An arginine on an exposed β-strand marks this site on the target, a NIPSNAP family protein from Gordonia jinghuaiqii. The binder is a nanobody, and both its CDR1 and CDR3 loops reach that arginine. All structures here are models, so every effect on binding is a prediction rather than a measurement.

Target: MIFEIRDYVAVPGKLPALISLFNEVSKPLMGKHELELVTAGMTCIGEDAFNGISYTIRFADLGDLDAKWSAFLSDPVWVTELAARTADGPIVGKMTRRVFDETPFGTIA

Starting nanobody: QVQLQESGGGLVQAGGSLRLSCAASGHSLLAETMGWFRQAPGKEREFVGAISIPLLTTSYADSVKDRFTISRDNAKNTVYLEMNNLKPEDTAVYYCAADSDYNPEDFEGLPYDYWGQGTQVTVSS

Structure prediction before any mutation:
């Protein structure tokens, strides 16, 4: 199994819009396309506290990641909702991602 | 990982147009950002422009702004560089590159871990 962590920083003043995009569009589409959401949270301490969100998705391997993200990004709901919600400007200020492999550590809890 | 292949380079007269393509294969969705760079003989590699794959947001170097356009064909997993009103100073090897991060305030500063082999563009006066 592999895990992808995505860390987002909102455009200043746009954190509510970013959370809304995630809850109303991203999360339902993850369910539809079988992207297994493991955790989600708002940054409370550290760099960009109260202006960022982070979430983790589990995949079988990189091929599974590629197929499921491809389906997500090609979904007309994603294309339409993103365009509508960013019509007055961007919501995402930046995003970083990390993919890690659990194999060296075995299953943890 | 991600394999990138440029195409569409060639010889063109000043004022002409070309469209370059960058086809991504392998685990192509590891690329969040696709960038175009160029390197003229004896010069440092320079940033041309970039696009976010999921967000379709674009950014361009000042020297090519209003002449070059980056777009993506979602169905073909291909990014295009449409170059118009070409000048002799646009002569270079053009490279596409990919990065796993998105930073619209500094697309140029991303590490770009995946690179194509390049395609030659020659603009004659």
């Amino acid at each position: 199994m592999i895990f992808e962590i995505r860390d987002y920083v909102a455009v200043p003043g746009k954190l509510p819009a970013l959370i809304s995009l995630f809850n109303e569009v991203s999360k339902p589409l993850m369910g539809k396309h079988e992207l297994e959401l493991v955790t989600a949270g708002m940054t409370c301490i550290g760099e960009d506290a109260f202006n960022g969100i982070s979430y983790t998705i589990r995949f079988a391997d990189l091929g599974d990641l590629d197929a499921k993200w491809s389906a997500f990004l090609s979904d007309p709901v994603w294309v339409t909702e993103l365009a509508a919600r960013t019509a007055d400007g961007p919501i995402v200020g930046k995003m970083t991602r990390r993919v890690f492999d659990e194999t060296p550590f075995g299953t943890i809890a | 990982q991600v394999q990138l292949q440029e195409s569409g380079g060639g010889l063109v007269q000043a004022g002409g147009s070309l469209r370059l393509s960058c086809a991504a294969s392998g685990h192509s969705l590891l690329a969040e950002t696709m960038g175009w760079f160029r390197q003229a003989p004896g010069k440092e590699r320079e940033f041309v422009g970039a696009i976010s794959i999921p967000l379709l947001t674009t950014s361009y170097a000042d020297s090519v702004k209003d002449r070059f356009t980056i777009s993506r064909d979602n169905a073909k997993n291909t990014v295009y560089l449409e170059m118009n009103n070409l000048k002799p100073e646009d002569t270079a090897v053009y490279y596409c590159a990919a990065d796993s991060d998105y930073n619209p305030e500094d697309f140029e500063g991303l590490p770009y871990d995946y690179w194509g082999q390049g395609t030659q563009v020659t603009v004659s006066s």

Numbering runs sequentially along each chain, without an antibody scheme. The landmark arginine is the target's R97. Every substitution is made in the binder, and each mutant is built from and compared with the best design so far.

## Mutant 1: S28T

Problem: In CDR1, S28 forms a backbone hydrogen bond with D66 on a target helix. What does S28T do?

Solution: It is expected to hurt, and serine stays. The mutant yields no reliable model of the complex, so the cause is unknown.

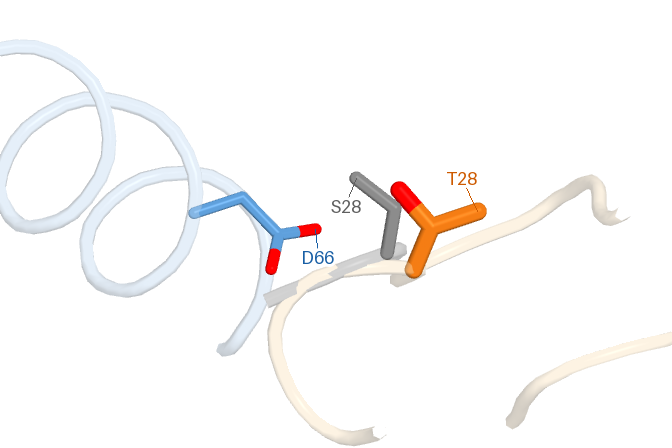
S28T near target D66, with the old side chain gray, the new one orange and target residues blue. Each close-up shows one of several predicted models, with close polar atoms joined by dashes; the description keeps to bonds found in a majority of the models.

## Mutant 2: D101E

Problem: D101, in CDR3, rests against the target's T96 and hydrogen-bonds to the backbone of R97. How does D101E fare?

Solution: The longer acid is expected to help and is kept. It still touches T96 but loses the R97 bond in this model. Elsewhere, binder P54 gains a backbone hydrogen bond with target W78, while binder L30 leaves target L62. These contacts do not clearly explain the gain.

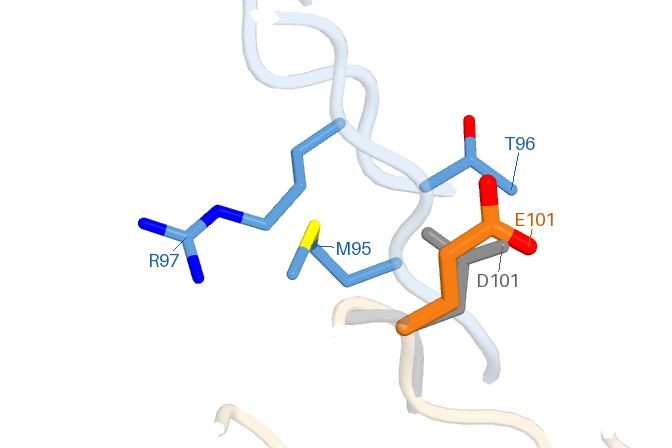
D101E beside target M95, T96 and R97.

## Mutant 3: P54L

Problem: P54, in CDR2, touches the target's L73 and makes a backbone hydrogen bond with W78. What follows from P54L?

Solution: This is expected to help greatly, and it carries forward. Leucine preserves both contacts and adds packing against target Y8 and W78. It probably fills a hydrophobic pocket that proline's compact ring leaves partly empty.

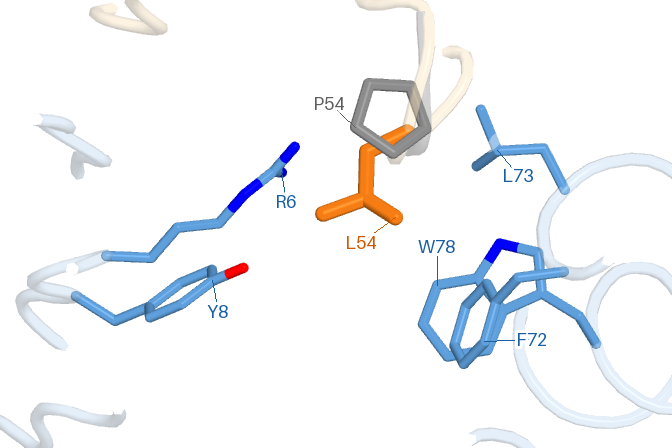
P54L among target Y8, F72, L73 and W78.

## Mutant 4: L29A and E32D

Problem: In CDR1, L29 lies against the target's D66, W69 and L73, with backbone hydrogen bonds to D66 and R97. E32 touches target M95 and forms a salt bridge with R6. What happens when L29A and E32D shorten both?

Solution: Together they are expected to help, and both are kept. A29 retains the backbone bonds but gives up W69 and L73, while D32 keeps M95 without the salt bridge. Binder H27, L56 and S100 gain contacts with target D66, L82 and R97, respectively. The loops may settle more comfortably, though neither substitution can be credited alone.

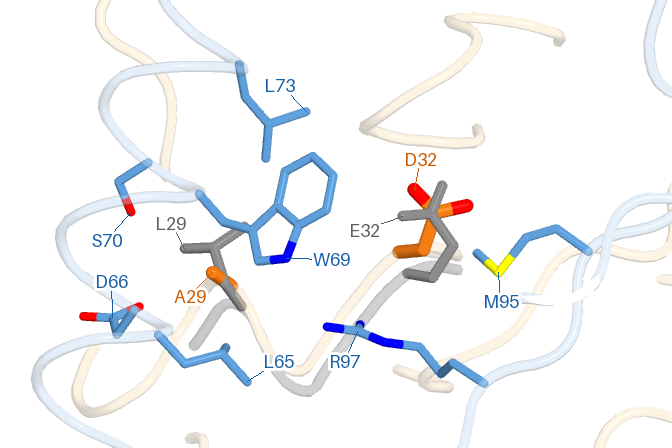
L29A and E32D near target D66, W69, L73, M95 and R97.

## Mutant 5: A29R and N103Y

Problem: A29 touches the target's D66 and has backbone bonds to D66 and R97, while N103 in CDR3 only grazes target G93. What do A29R and N103Y bring?

Solution: Little change is expected, and neither is adopted. R29 reaches target W69 and L73 and hydrogen-bonds to S70, and Y103 leans on target K94. Burying part of a charged arginine may offset the added contact, or the substitutions may cancel.

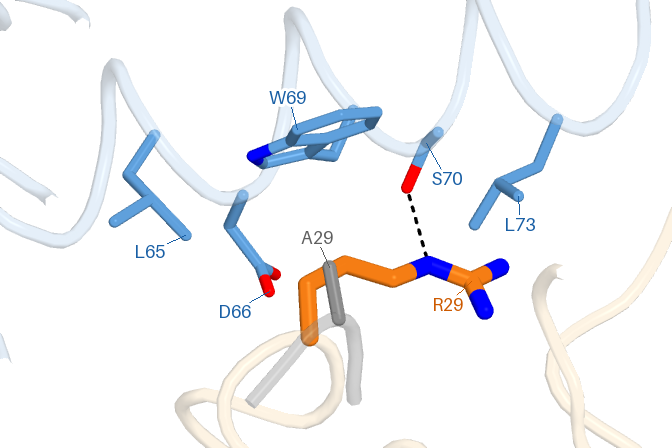
A29R beside target D66, W69, S70 and L73.

## Mutant 6: P104I

Problem: P104, in CDR3, sits against G93 on the target's strand. What is the effect of P104I?

Solution: Isoleucine is expected to help and joins the design. It reaches target P90 and forms a backbone-to-backbone hydrogen bond with G93, while binder Y102 gains contacts with target V92 and G93. Proline lacks a backbone NH, so replacing it plausibly extends the pairing along the strand.

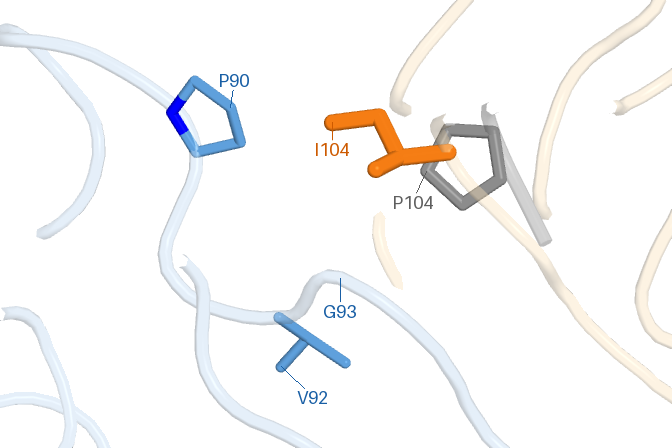
P104I next to target P90, V92 and G93.

## Mutant 7: L30D and Y102G

Problem: L30, in CDR1, has a backbone bond to the target's R97. Y102 lies along target V92 through M95, hydrogen-bonding to the backbones of V92 and M95. How do L30D and Y102G fare?

Solution: The pair is expected to hurt badly and is dropped. D30 gains a salt bridge with R97, but G102 retains only the M95 backbone bond. Losing the aromatic ring and loosening the loop is a likely cause, although the aspartate may contribute.

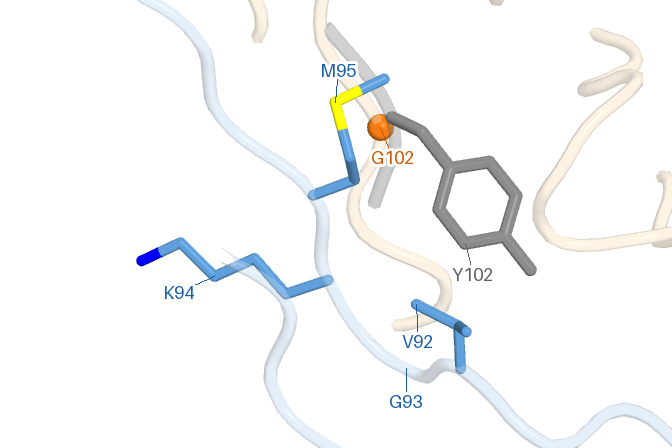
Y102G along target V92, G93, K94 and M95.

## Mutant 8: N103Y

Problem: With I104 beside it, N103 brushes the target's G93 and K94. What does N103Y do on its own?

Solution: It is expected to hurt severely, so asparagine remains. Y103 takes on contacts typical of its neighbor Y102, lying along target V92 through M95 and bonding to the M95 backbone. Binder S100 and E101 lose contacts with target R97 and T96. CDR3 may slip out of register. The same tyrosine shows no such shift alongside R29 and P104, so context appears to matter.

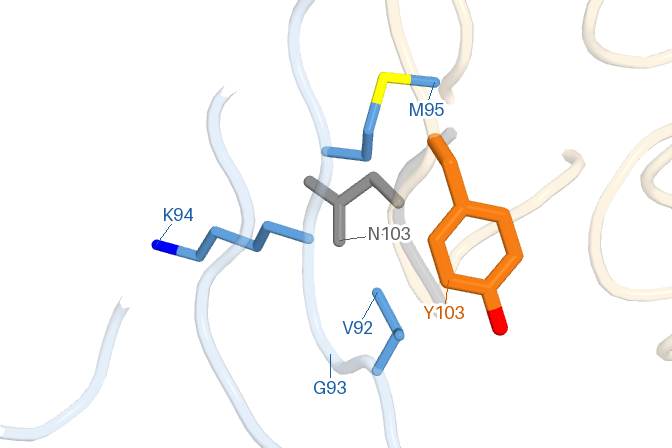
N103Y along target V92, G93, K94 and M95.

## Mutant 9: L54T

Problem: L54 nestles among the target's Y8, L73 and W78. What comes of L54T?

Solution: Threonine is expected to hurt, and leucine stays. T54 keeps L73 and W78 but no longer reaches Y8, and binder L56 loses target L82. A shorter, more polar side chain probably underfills the pocket.

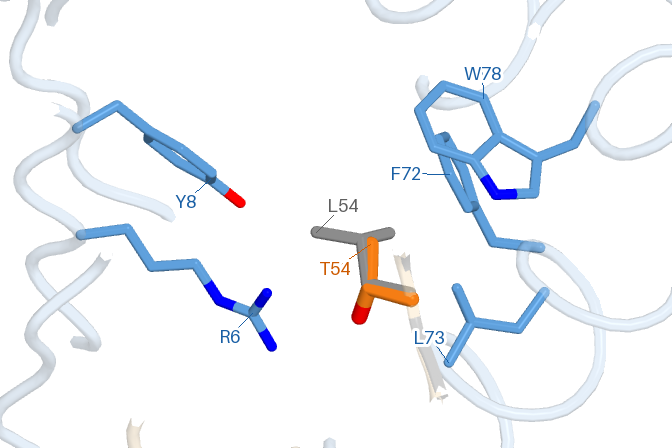
L54T among target Y8, L73 and W78.

## Mutant 10: S100G

Problem: S100, in CDR3, touches the target's R97 and makes a backbone hydrogen bond with it. How does S100G compare?

Solution: No real difference is expected, and serine is retained. Glycine loses the packing but keeps the bond, suggesting that the side chain contributes little.

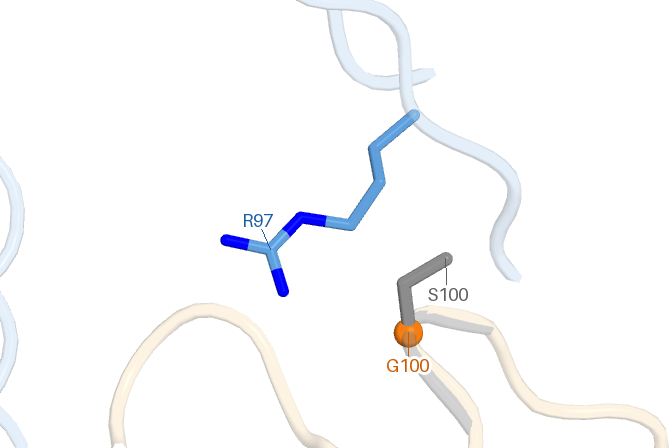
S100G beside target R97.

## Mutant 11: N103K

Problem: N103 makes only glancing contact with the target's G93 and K94. What does a positive charge, N103K, do here?

Solution: Binding is expected to stay about the same, so the design is unchanged. K103 rests against K94. Both flexible lysines can probably keep their charged tips apart in water.

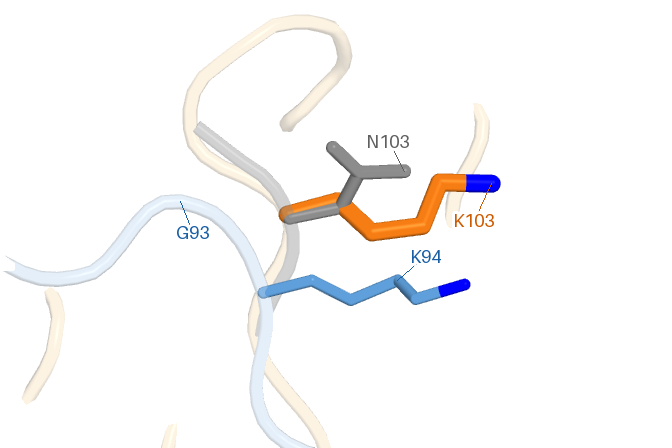
N103K near target G93 and K94.

## Mutant 12: A31E and D32T

Problem: In CDR1, A31 skims the target's R97 and D32 touches M95. What is the result of A31E with D32T?

Solution: They are expected to hurt considerably and are discarded. E31 forms no salt bridge, while T32 keeps M95 and hydrogen-bonds to R97. Binder S100 and E101 lose their bonds to R97, and framework R72 loses its bond to target L73. Rearrangement around R97 may be responsible, but the substitutions cannot be separated.

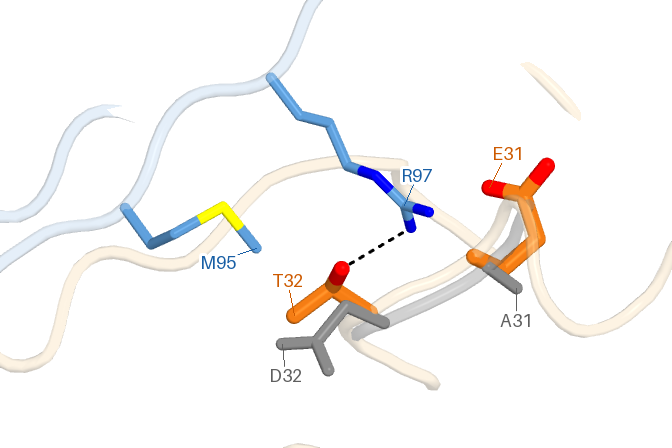
A31E and D32T near target M95 and R97.

## Mutant 13: L30P

Problem: L30 engages the target's R97 through a backbone hydrogen bond. What happens with L30P?

Solution: Proline is expected to hurt and is not kept. The bond survives, but binder S28 loses its backbone bond to target D66, gaining a side-chain one, and S100 and E101 lose their bonds to R97. The rigid ring may distort CDR1.

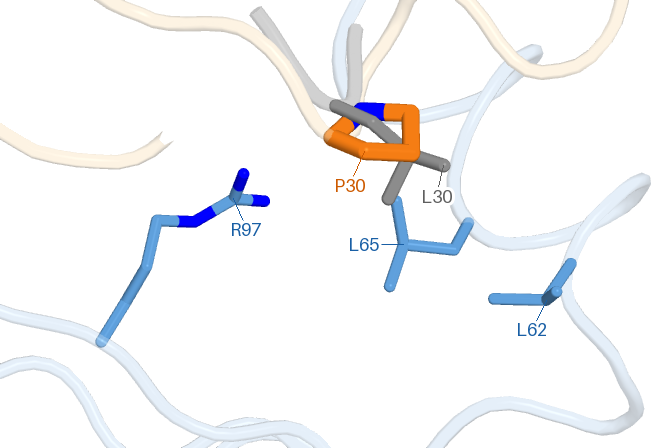
L30P near target L62, L65 and R97.

## Mutant 14: H27I

Problem: H27, in CDR1, lies against the target's L62 and D66. What does H27I change?

Solution: The expected effect is negligible, and histidine stays. Isoleucine touches the same residues, so this spot seems to need some bulk but no particular chemistry.

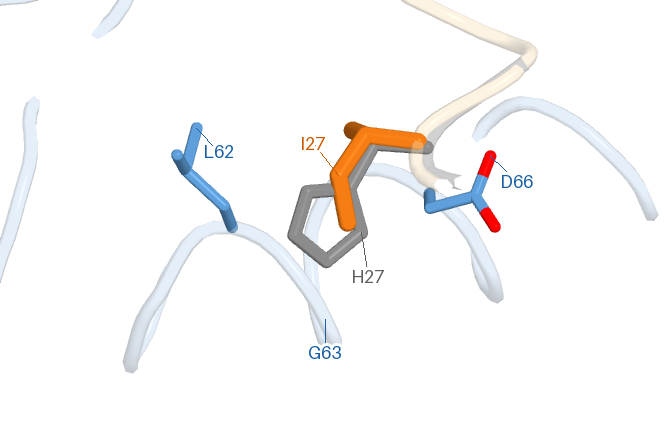
H27I beside target L62, G63 and D66.

## Mutant 15: L30N and L55I

Problem: L30 has its backbone bond to the target's R97, and L55 in CDR2 touches target V92. How do L30N and L55I perform?

Solution: This combination is expected to hurt and is set aside. I55 still meets V92, but N30 loses the bond and only grazes target D66 and R97. Binder S100 also loses its R97 bond. That points toward position 30 without clearing the isoleucine.

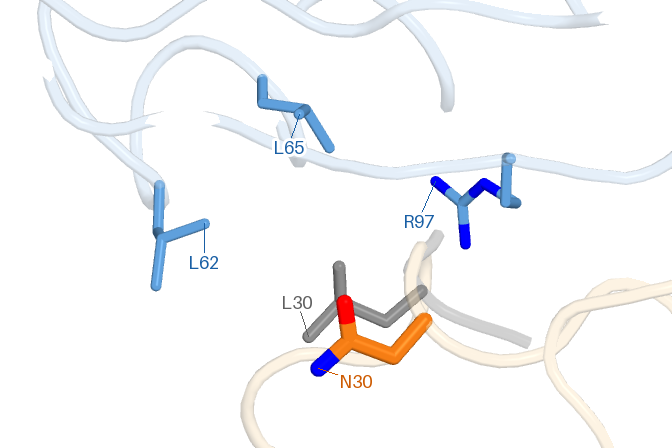
L30N near target L62, L65 and R97.

## Mutant 16: A29Y and I53E

Problem: A29 touches the target's D66 and has backbone bonds to D66 and R97, while I53 in CDR2 brushes target L73. What about A29Y with I53E?

Solution: The two are expected to hurt, and neither carries forward. Y29 keeps the bonds and spreads over target W69, S70 and L73, while E53 remains at the fringe of L73. A charge beside that hydrophobic patch could be costly, as could the tyrosine's bulk.

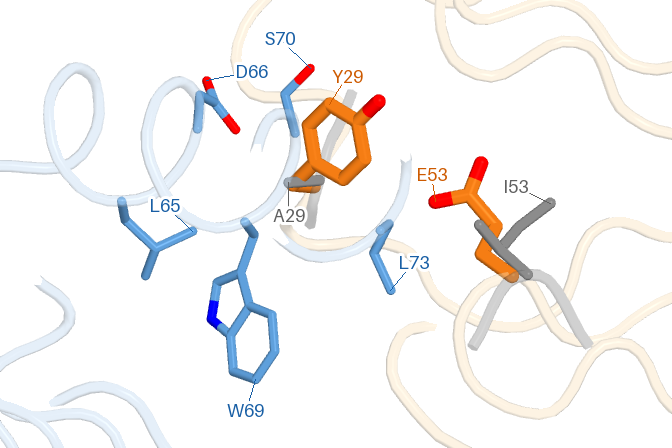
A29Y and I53E near target D66, W69, S70 and L73.

## Mutant 17: L30F and L54Y

Problem: L30 bonds to the target's R97 through its backbone, and L54 contacts target Y8, L73 and W78. What do the aromatic substitutions L30F and L54Y do?

Solution: They are expected to hurt a great deal, and both leucines remain. F30 adds contact with target L62. Y54 reaches target W69 and hydrogen-bonds to R6, but stops packing against Y8 and W78. Tyrosine may be too large to sit as leucine does, though F30 could share the blame.

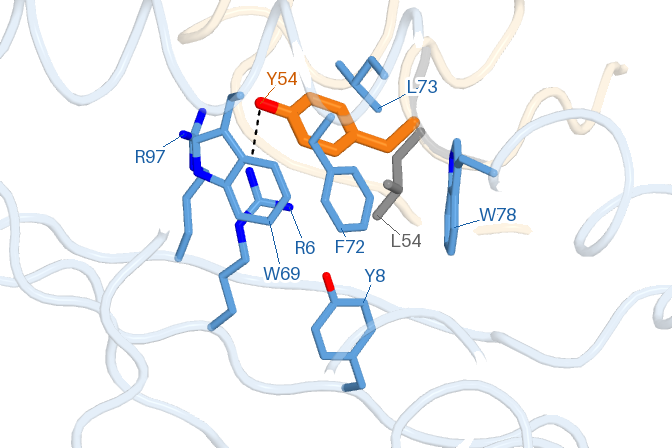
L54Y among target R6, Y8, W69, L73 and W78.

## Mutant 18: N103D

Problem: N103 lightly touches the target's G93 and K94. What does a negative charge, N103D, do?

Solution: It is expected to make little difference and is not adopted. D103 lies against K94 without a salt bridge. Since lysine is also neutral here, charge seems unimportant at this position.

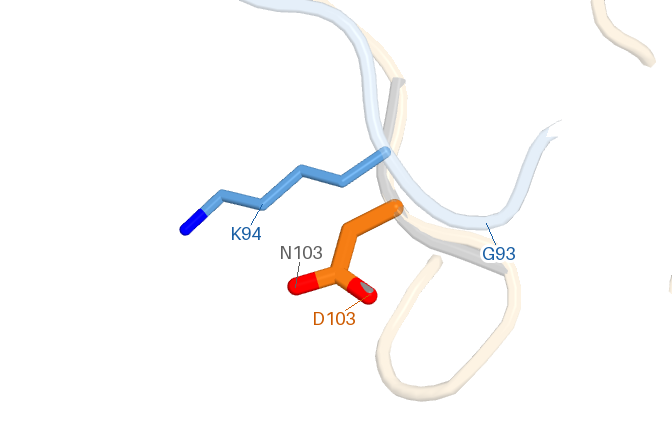
N103D near target G93 and K94.

## Mutant 19: L54V

Problem: L54 sits between the target's Y8, L73 and W78. How does the smaller hydrophobic residue in L54V fare?

Solution: Valine is expected to hurt sharply, so leucine stays. V54 keeps L73 and the W78 backbone bond but loses packing with Y8 and W78. Binder R72, S100 and E101 also lose hydrogen bonds. Reach appears to matter as well as hydrophobicity, although it is unclear why valine fares worse than the similarly sized threonine.

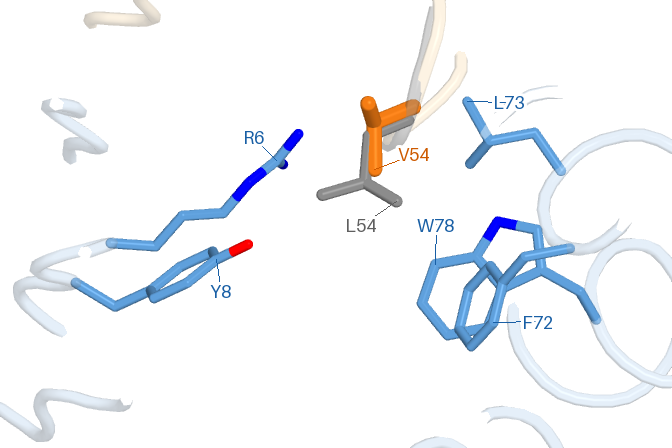
L54V among target Y8, L73 and W78.

## What this target wants

The best design overall is mutant 6, carrying L29A, E32D, P54L, D101E and P104I. It is predicted to bind far better than the starting nanobody, and its interface is modeled with confidence.

Final nanobody: QVQLQESGGGLVQAGGSLRLSCAASGHSALADTMGWFRQAPGKEREFVGAISILLLTTSYADSVKDRFTISRDNAKNTVYLEMNNLKPEDTAVYYCAADSEYNIEDFEGLPYDYWGQGTQVTVSS

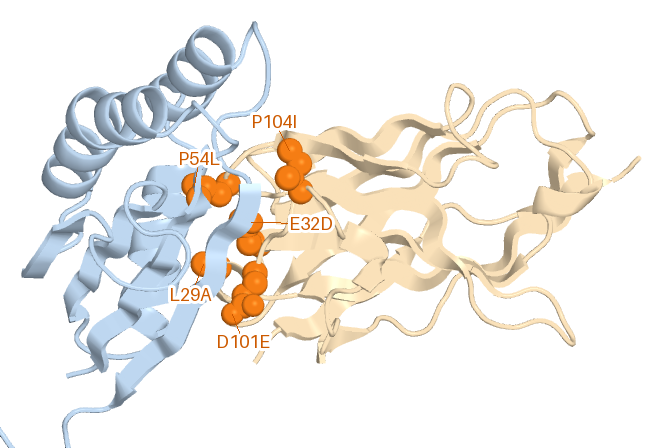
The final complex, with the target pale blue, the binder pale orange and side chains that differ from the start as orange spheres.

The predictions favor leucine at binder position 54, filling the pocket formed by target Y8, L73 and W78. Proline, threonine and valine all miss Y8, as does tyrosine, which is tried only in a pair.

Along the target's strand, they favor glutamate at binder position 101, tyrosine at 102, and isoleucine at 104, which offers both a hydrophobic side chain and a backbone NH. Binder positions 27, 100 and 103 tolerate the other changes tried, but tyrosine at 103 is best avoided beside I104.

In CDR1, the models favor S28, A29 and L30, whose backbones hold target D66 and R97, with the short acid D32 against target M95. Bulkier residues at 29 show no benefit in the pairs tried, and every mutant that replaces L30 fares worse. The main things to avoid are underfilling the pocket, stripping the ring from Y102, and gaining new contacts at the cost of the hydrogen bonds around target R97.